The target, a phage Holliday junction resolvase: MKERLILKFELNRKQMINSNDRPHFHQKAKITKFLRQLAAYEGNNVLRDYFGLPYSEDKPCKVKVRIYPPTNRKYDPPNWSPTSKALFDGLTDAKIWTDDNYNVIVSTEFMHGGKSGNKNYRIELEIYEYHEILQRIVDGI

The starting nanobody (VHH): QLQLVESGGGLVQAGGSMRLSCAASRNQHTEHMGWHRQAPGKQRELVAKIQNNTIEVADSVKGRFTISRDNTKNTVYLQMNSLKVEDTAVYYCTALMSENFNMYWGQGTQVTVSS

Here is the predicted structure of the unmutated complex.
């Protein structure tokens, strides 16, 4: 459990996709490609210190998606899932995991992280191994 | 075609300083730029980066290396102080261009720190 991957993305609003957005198809594709390439780059950066195998069906994981907005305006953290999905595709490209399906990523948790402290959004992805035995202990089974 | 050109590498004695420059061949906004290095027999590693004006520096060089950017020249700099022999590597500039969604890598510049 001691090997967690943490990836941080500093993004301005124009580089993000909210579930409530209605962008033109071509603009959405451009933002998606940008996010995917950025995440592949950042994934490769963190793998240098990672000693484990990629996450897989035999080594499943959980992901916490922490959102750090630039302001205190209220929002729904899950509405940033289109942005996180593009980031996850980039992590697949970087081979952080073999695939981003439910057999590999057991659950994804969206949460408010606090303010970013600048004019950007910060998105932090924390990836850690899922251990069924440990989860049963926590759940009291 | 966008090209990244590194300059400023060479030989320096331990404890010395060196400044690397990386210029884009076209005058474009580059919101995400950085420096990587690869020592002999080692994997390439991030040294420092700028993401939308937010700076990150690798722990191994924190306090010794400083990244900066001159947007008027579309150039990123790496100031390296208190150099150590283990800083010997080929240093690569990177940029992710938001307009064409491509990641660019320079050809690299050798930095050699002698004791």
């Amino acid at each position: 459990m001691k090997e967690r991957l943490i990836l941080k993305f500093e993004l301005n609003r124009k580089q993000m996709i909210n579930s409530n957005d209605r962008p033109h198809f071509h603009q959405k594709a451009k933002i998606t490609k940008f996010l995917r390439q950025l995440a592949a780059y950042e994934g490769n950066n963190v793998l240098r210190d990672y000693f484990g195998l990629p996450y897989s069906e035999d080594k499943p994981c959980k992901v916490k998606v922490r959102i750090y907005p630039p302001t205190n305006r209220k929002y729904d953290p899950p509405n940033w899932s289109p942005t996180s999905k593009a980031l996850f595709d980039g992590l697949t490209d970087a081979k952080i995991w073999t695939d981003d399906n439910y057999n590999v990523i057991v659950s994804t948790e969206f949460m408010h992280g606090g303010k970013s402290g600048n004019k950007n959004y910060r998105i932090e992805l924390e990836i850690y191994e899922y251990h069924e035995i440990l989860q049963r202990i926590v759940d009291g089974i | 075609q966008l090209q990244l050109v590194e300059s400023g590498g060479g030989l320096v004695q331990a404890g010395g300083s060196m400044r690397l420059s990386c210029a884009a061949s076209r005058n474009q906004h580059t919101e995400h730029m950085g420096w990587h290095r690869q020592a002999p027999g080692k994997q390439r590693e991030l040294v420092a980066k700028i993401q939308n004006n937010t700076i990150e520096v690798a722990d191994s060089v924190k306090g010794r290396f400083t990244i900066s950017r001159d947007n008027t020249k579309n150039t990123v700099y790496l100031q390296m102080n208190s150099l150590k022999v283990e800083d010997t590597a080929v240093y690569y500039c990177t940029a992710l261009m938001s307009e064409n969604f491509n990641m660019y890598w320079g050809q690299g510049t050798q930095v050699t720190v002698s004791s």

The nanobody sat against a helical face of the target running from Lys30 to Arg48, where Phe34, Leu38 and Tyr41 offered a hydrophobic surface among polar and charged neighbours. The binder's CDR3 covered much of it, with help from CDR1 and the framework. CDR2 met a more polar patch made of target Glu42, the strand residue Glu10 and the loop residues Gln15, Asn118 and Asn120. Numbering is sequential along each chain, with no antibody scheme applied. All structures and outcomes here are model predictions, untested by experiment.

The first step combined p.Ser98Tyr and p.Phe101Val in CDR3, and the variant was predicted to bind far better. Ser98 had made no consistent contact, whereas the tyrosine rested against target Lys30 and Phe34. Val101 kept the phenylalanine's packing on target Lys30, Lys33 and Phe34 and its backbone hydrogen bond to Gln37, and added another to Lys33. The backbone of binder Met103 also reached target Gln37. The loop may have settled more snugly, though this step could not divide the credit. Both substitutions entered the working design.

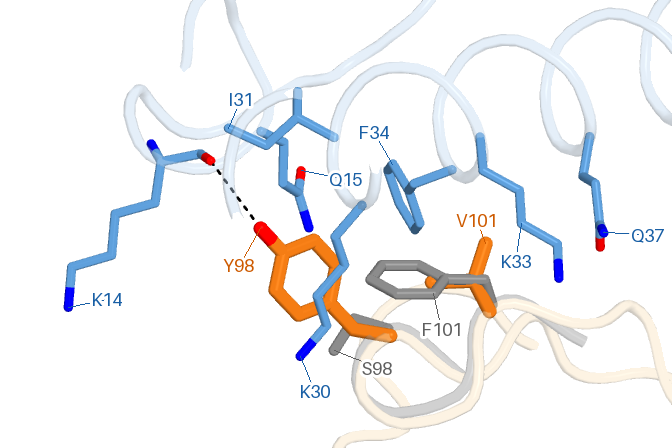
The substitutions p.Ser98Tyr and p.Phe101Val, with old side chains in gray, new ones in orange, and target residues including Lys30, Lys33, Phe34 and Gln37 in blue. In every panel, a dashed line is a polar contact in that particular model; the discussion ignores those that don't recur across predictions.

Next came p.Asn52Gly in CDR2 with p.Met103Val in CDR3, and predicted affinity was far lower. Asn52 had hydrogen-bonded to target Gln15, Asn120 and the Glu10 backbone, while Met103 had lain against target Tyr41. The variant could not be placed reliably, so its contacts were unknown. Losing the amide, shortening the methionine or both could have been responsible, and neither change was kept.

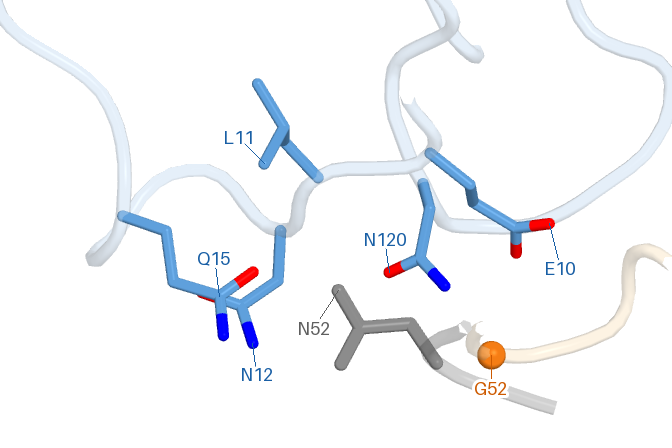
The p.Asn52Gly site with target Glu10, Asn12, Gln15 and Asn120.

With p.Thr54Ile in CDR2, the nanobody became a better predicted binder. Threonine had both touched and hydrogen-bonded to target Glu10. Isoleucine gave up that bond but packed against Glu10 and Asn118, and binder Tyr98 gained contact with target Gln15. Even polar residues have carbon atoms to pack against, and covering them was perhaps worth more than the hydrogen bond. Ile54 was carried forward.

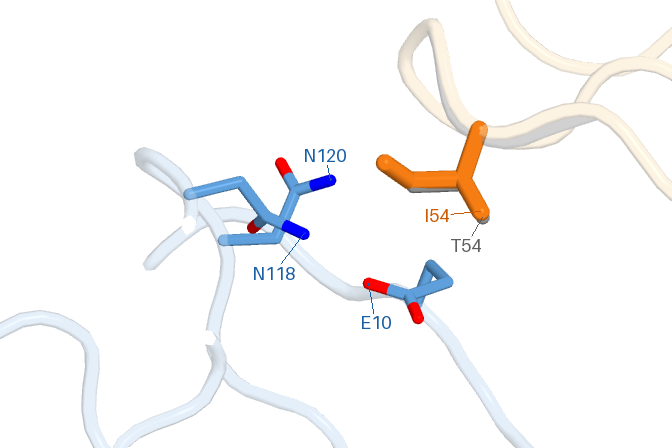
A close view of p.Thr54Ile with target Glu10, Asn118 and Asn120.

The reversal p.Tyr98Ser left predicted affinity about the same. Tyrosine had packed on target Gln15, Lys30 and Phe34 and hydrogen-bonded to Gln27, while serine only grazed Lys30 and Phe34. New hydrogen bonds from binder Asn52 to target Asn12 and from the binder's Glu99 backbone to target Lys30 may have compensated. This suggested that Val101 had supplied much of the first gain. The working design retained Tyr98.

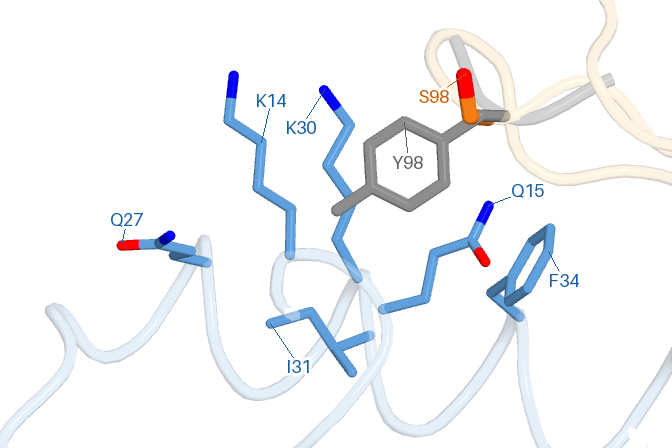
The p.Tyr98Ser site among target Gln15, Gln27, Lys30 and Phe34.

In CDR2, p.Gln51Leu was predicted to weaken binding greatly. Glutamine had bridged the target's strand and helix, hydrogen-bonding to the Glu10 backbone and to Glu42. Leucine packed against target Phe9, Glu10 and Leu38 but could make neither bond, probably leaving polar groups covered without partners. Binder Ile54 also lost touch with target Asn118. Gln51 stayed.

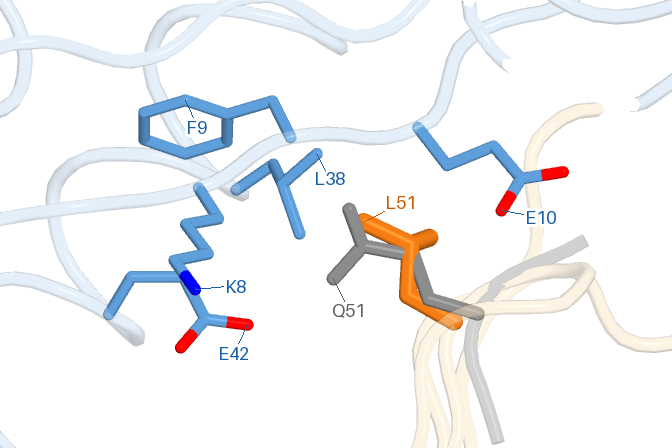
Target Phe9, Glu10, Leu38 and Glu42 around p.Gln51Leu.

At the same position, p.Gln51Glu was predicted to bind about as well as the working design. Glutamate kept the packing and the hydrogen bond to the backbone of target Glu10, but traded the Glu42 bond for a close approach of like charges. Binder Asn52 gained a bond to target Asn12. Set beside leucine, this implied that the link to the strand mattered more than the one to Glu42. The substitution was not adopted.

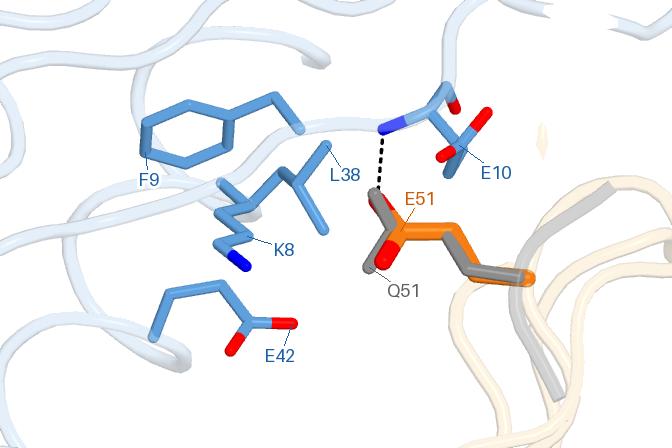
The substitution p.Gln51Glu beside target Lys8, Glu10 and Glu42.

The CDR2 substitution p.Ile54Tyr gave a far poorer predicted binder and was dropped. Isoleucine had fitted against target Glu10 and Asn118, but no dependable arrangement emerged with tyrosine. The ring may simply have been too large for that corner.

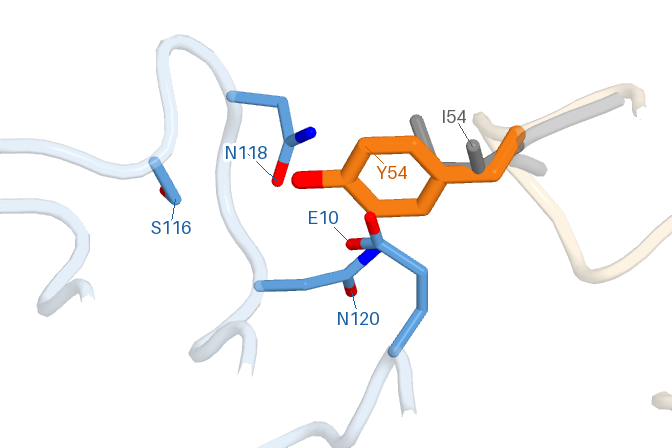
The p.Ile54Tyr variant laid onto the earlier design's pose, with target Glu10, Ser116, Asn118 and Asn120.

Pairing p.Leu96Ile with p.Asn102Arg in CDR3 lowered predicted affinity sharply. Leu96 had packed on target Phe34, Gln37 and Leu38; isoleucine exchanged Gln37 for Tyr41. Position 102 only brushed target Gln37 either way. Elsewhere, binder Gln51, Thr94 and Val101 lost hydrogen bonds to target Glu42, Tyr41 and Lys33, respectively. Branching closer to the backbone at 96 might have shifted the interface, but the arginine could not be excluded as a cause. Both were discarded.

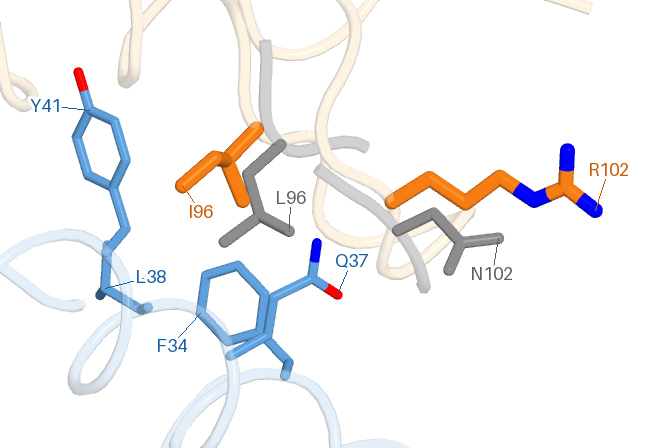
The substitutions p.Leu96Ile and p.Asn102Arg with target Phe34, Gln37, Leu38 and Tyr41.

Back in CDR2, the p.Asn52His variant was predicted to bind far worse, and its placement on the target was uncertain. Histidine can form hydrogen bonds, but its bulkier ring probably could not reproduce asparagine's fit between target Gln15 and the Glu10 backbone. Asn52 remained.

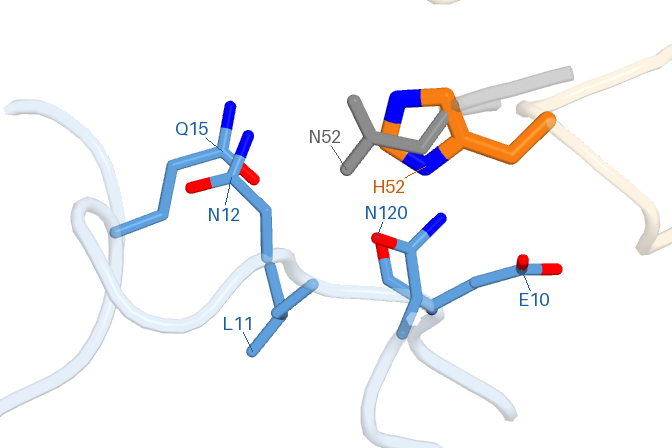
Target Glu10, Asn12, Gln15 and Asn120 around p.Asn52His.

Another step joined p.Gln51Glu to p.Met103Ile, and the pair was predicted to weaken binding. Glu51 again held target Glu10 while sitting near Glu42. Ile103 still touched target Tyr41, but its backbone bond to Gln37 disappeared, as did the one from binder Val101 to target Lys33. Since Glu51 alone had been neutral, the isoleucine, by itself or in combination, was the likelier cause. The working design was unchanged.

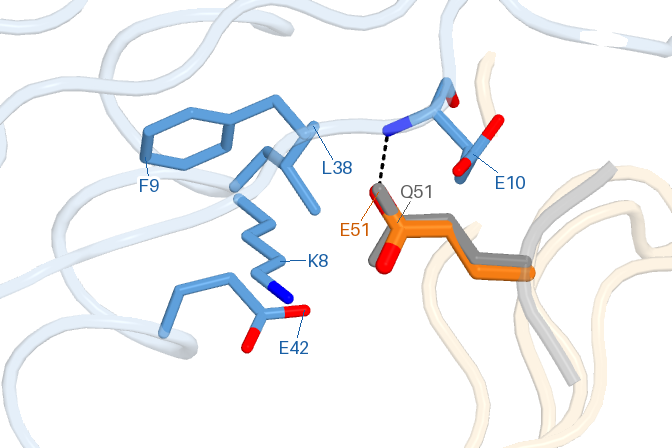
The p.Gln51Glu site with target Glu10, Leu38 and Glu42.

In CDR1, p.Met33Trp was predicted to strengthen binding. Neither methionine nor tryptophan made a lasting contact with the target, so the contacts did not explain the gain. Improved packing within the nanobody was one possibility. Trp33 joined the working design.

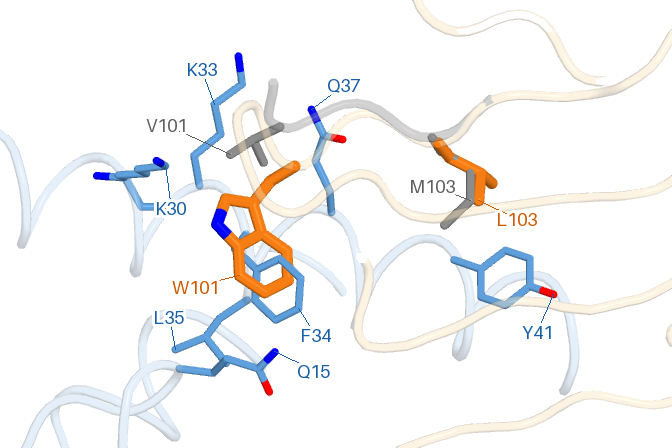
The p.Val101Trp and p.Met103Leu variant laid onto the earlier design's pose, with target Lys30, Lys33, Phe34, Gln37 and Tyr41.

The p.Met33Trp step had been immediately preceded by the CDR3 pair p.Val101Trp and p.Met103Leu, tried while the working design still carried Met33, which made a far poorer predicted binder. Val101 had nestled against target Lys30, Lys33 and Phe34, and Met103 against Tyr41, but the variant yielded no trustworthy complex. Tryptophan may have crowded the helix, or leucine may have lacked methionine's reach. Their effects could not be separated and neither was kept, so only Trp33 was carried forward from these two steps.

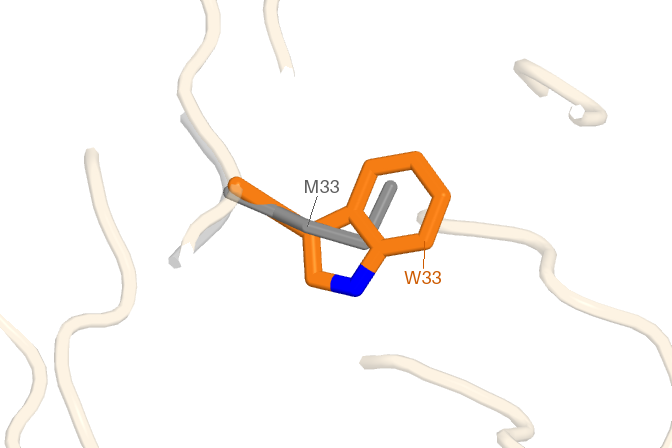
A close view of p.Met33Trp, with no target residue near enough to be drawn.

With p.Gly34Val in CDR1, predicted affinity fell far below that of the working design. Glycine had scarcely reached target Tyr41, and valine packed against it. However, binder Thr94 and Gln51 lost their hydrogen bonds to target Tyr41 and Glu42, and binder Leu46 came away from target Asn45. The added side chain plausibly acted as a wedge between the surfaces, and Gly34 was retained.

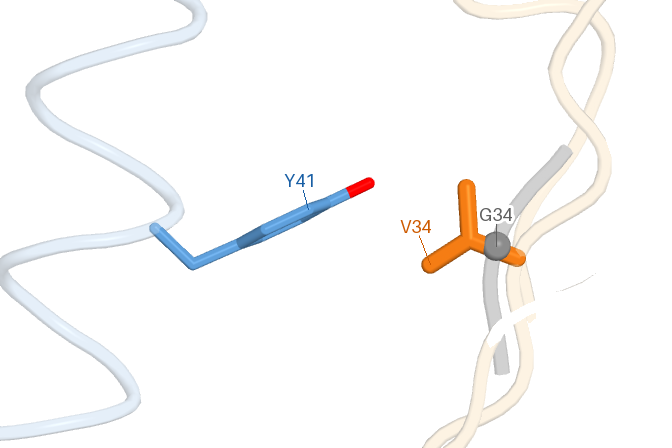
The substitution p.Gly34Val next to target Tyr41.

The CDR3 substitution p.Asn102Val made little difference to predicted binding. Both residues merely skimmed target Gln37. The backbones of binder Glu99 and Asn100 gained hydrogen bonds to target Lys30 and Lys33, while binder Val101 lost its bond to Lys33, apparently an even trade. Asn102 stayed.

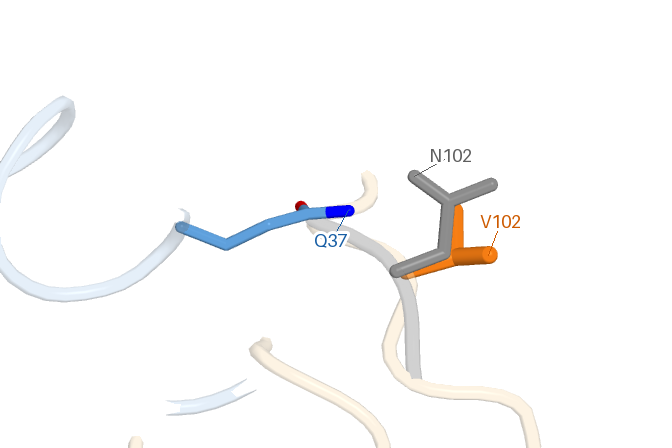
The p.Asn102Val site beside target Gln37.

After p.Glu99Gln, also in CDR3, predicted affinity was essentially unchanged. Glutamate had formed a salt bridge with target Lys30, which glutamine hardly touched. Charge pairs exposed to water often contribute little, and that may have applied here. The substitution was not carried forward.

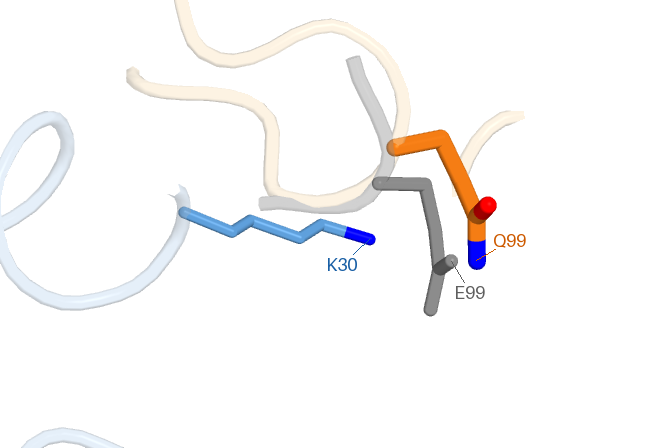
A close view of p.Glu99Gln and target Lys30.

The best design overall carried p.Met33Trp, p.Thr54Ile, p.Ser98Tyr and p.Phe101Val, and was predicted to bind far better than the start.

Its sequence: QLQLVESGGGLVQAGGSMRLSCAASRNQHTEHWGWHRQAPGKQRELVAKIQNNIIEVADSVKGRFTISRDNTKNTVYLQMNSLKVEDTAVYYCTALMYENVNMYWGQGTQVTVSS

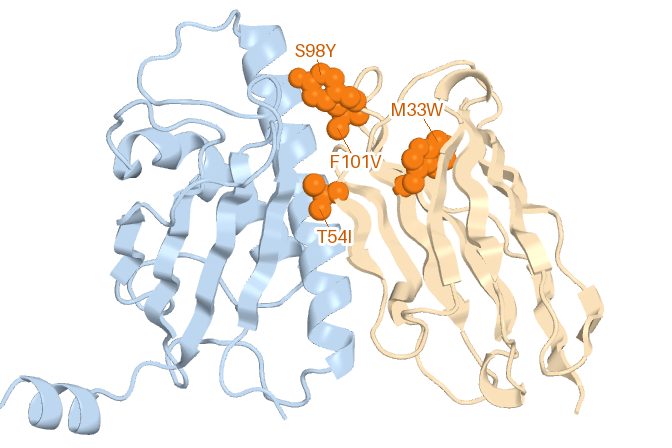
The whole final complex, with the target in pale blue, the binder in pale orange and the side chains that differ from the start as orange spheres.

Along the target's helix, the predictions favored moderately sized hydrophobic binder residues: Leu96 on target Phe34 and Leu38, Val101 on Lys30, Lys33 and Phe34, and Met103 on Tyr41, with the CDR3 backbone hydrogen-bonded to Lys33 and Gln37. They also favored leaving room at binder Gly34, with binder His36 and Thr94 hydrogen-bonded to target Tyr41. At the polar patch around target Glu10, the preferred binder had glutamine or glutamate at 51, asparagine at 52 and a compact hydrophobic isoleucine at 54. Binder Trp33 helped without steady contact, while positions 98, 99 and 102 each tolerated a substitution made alone.

The predictions argued against leucine at binder position 51, rings at 52 or 54, and added bulk at 34. Replacing Leu96, Val101 or Met103 also looked risky, although that evidence came from paired substitutions.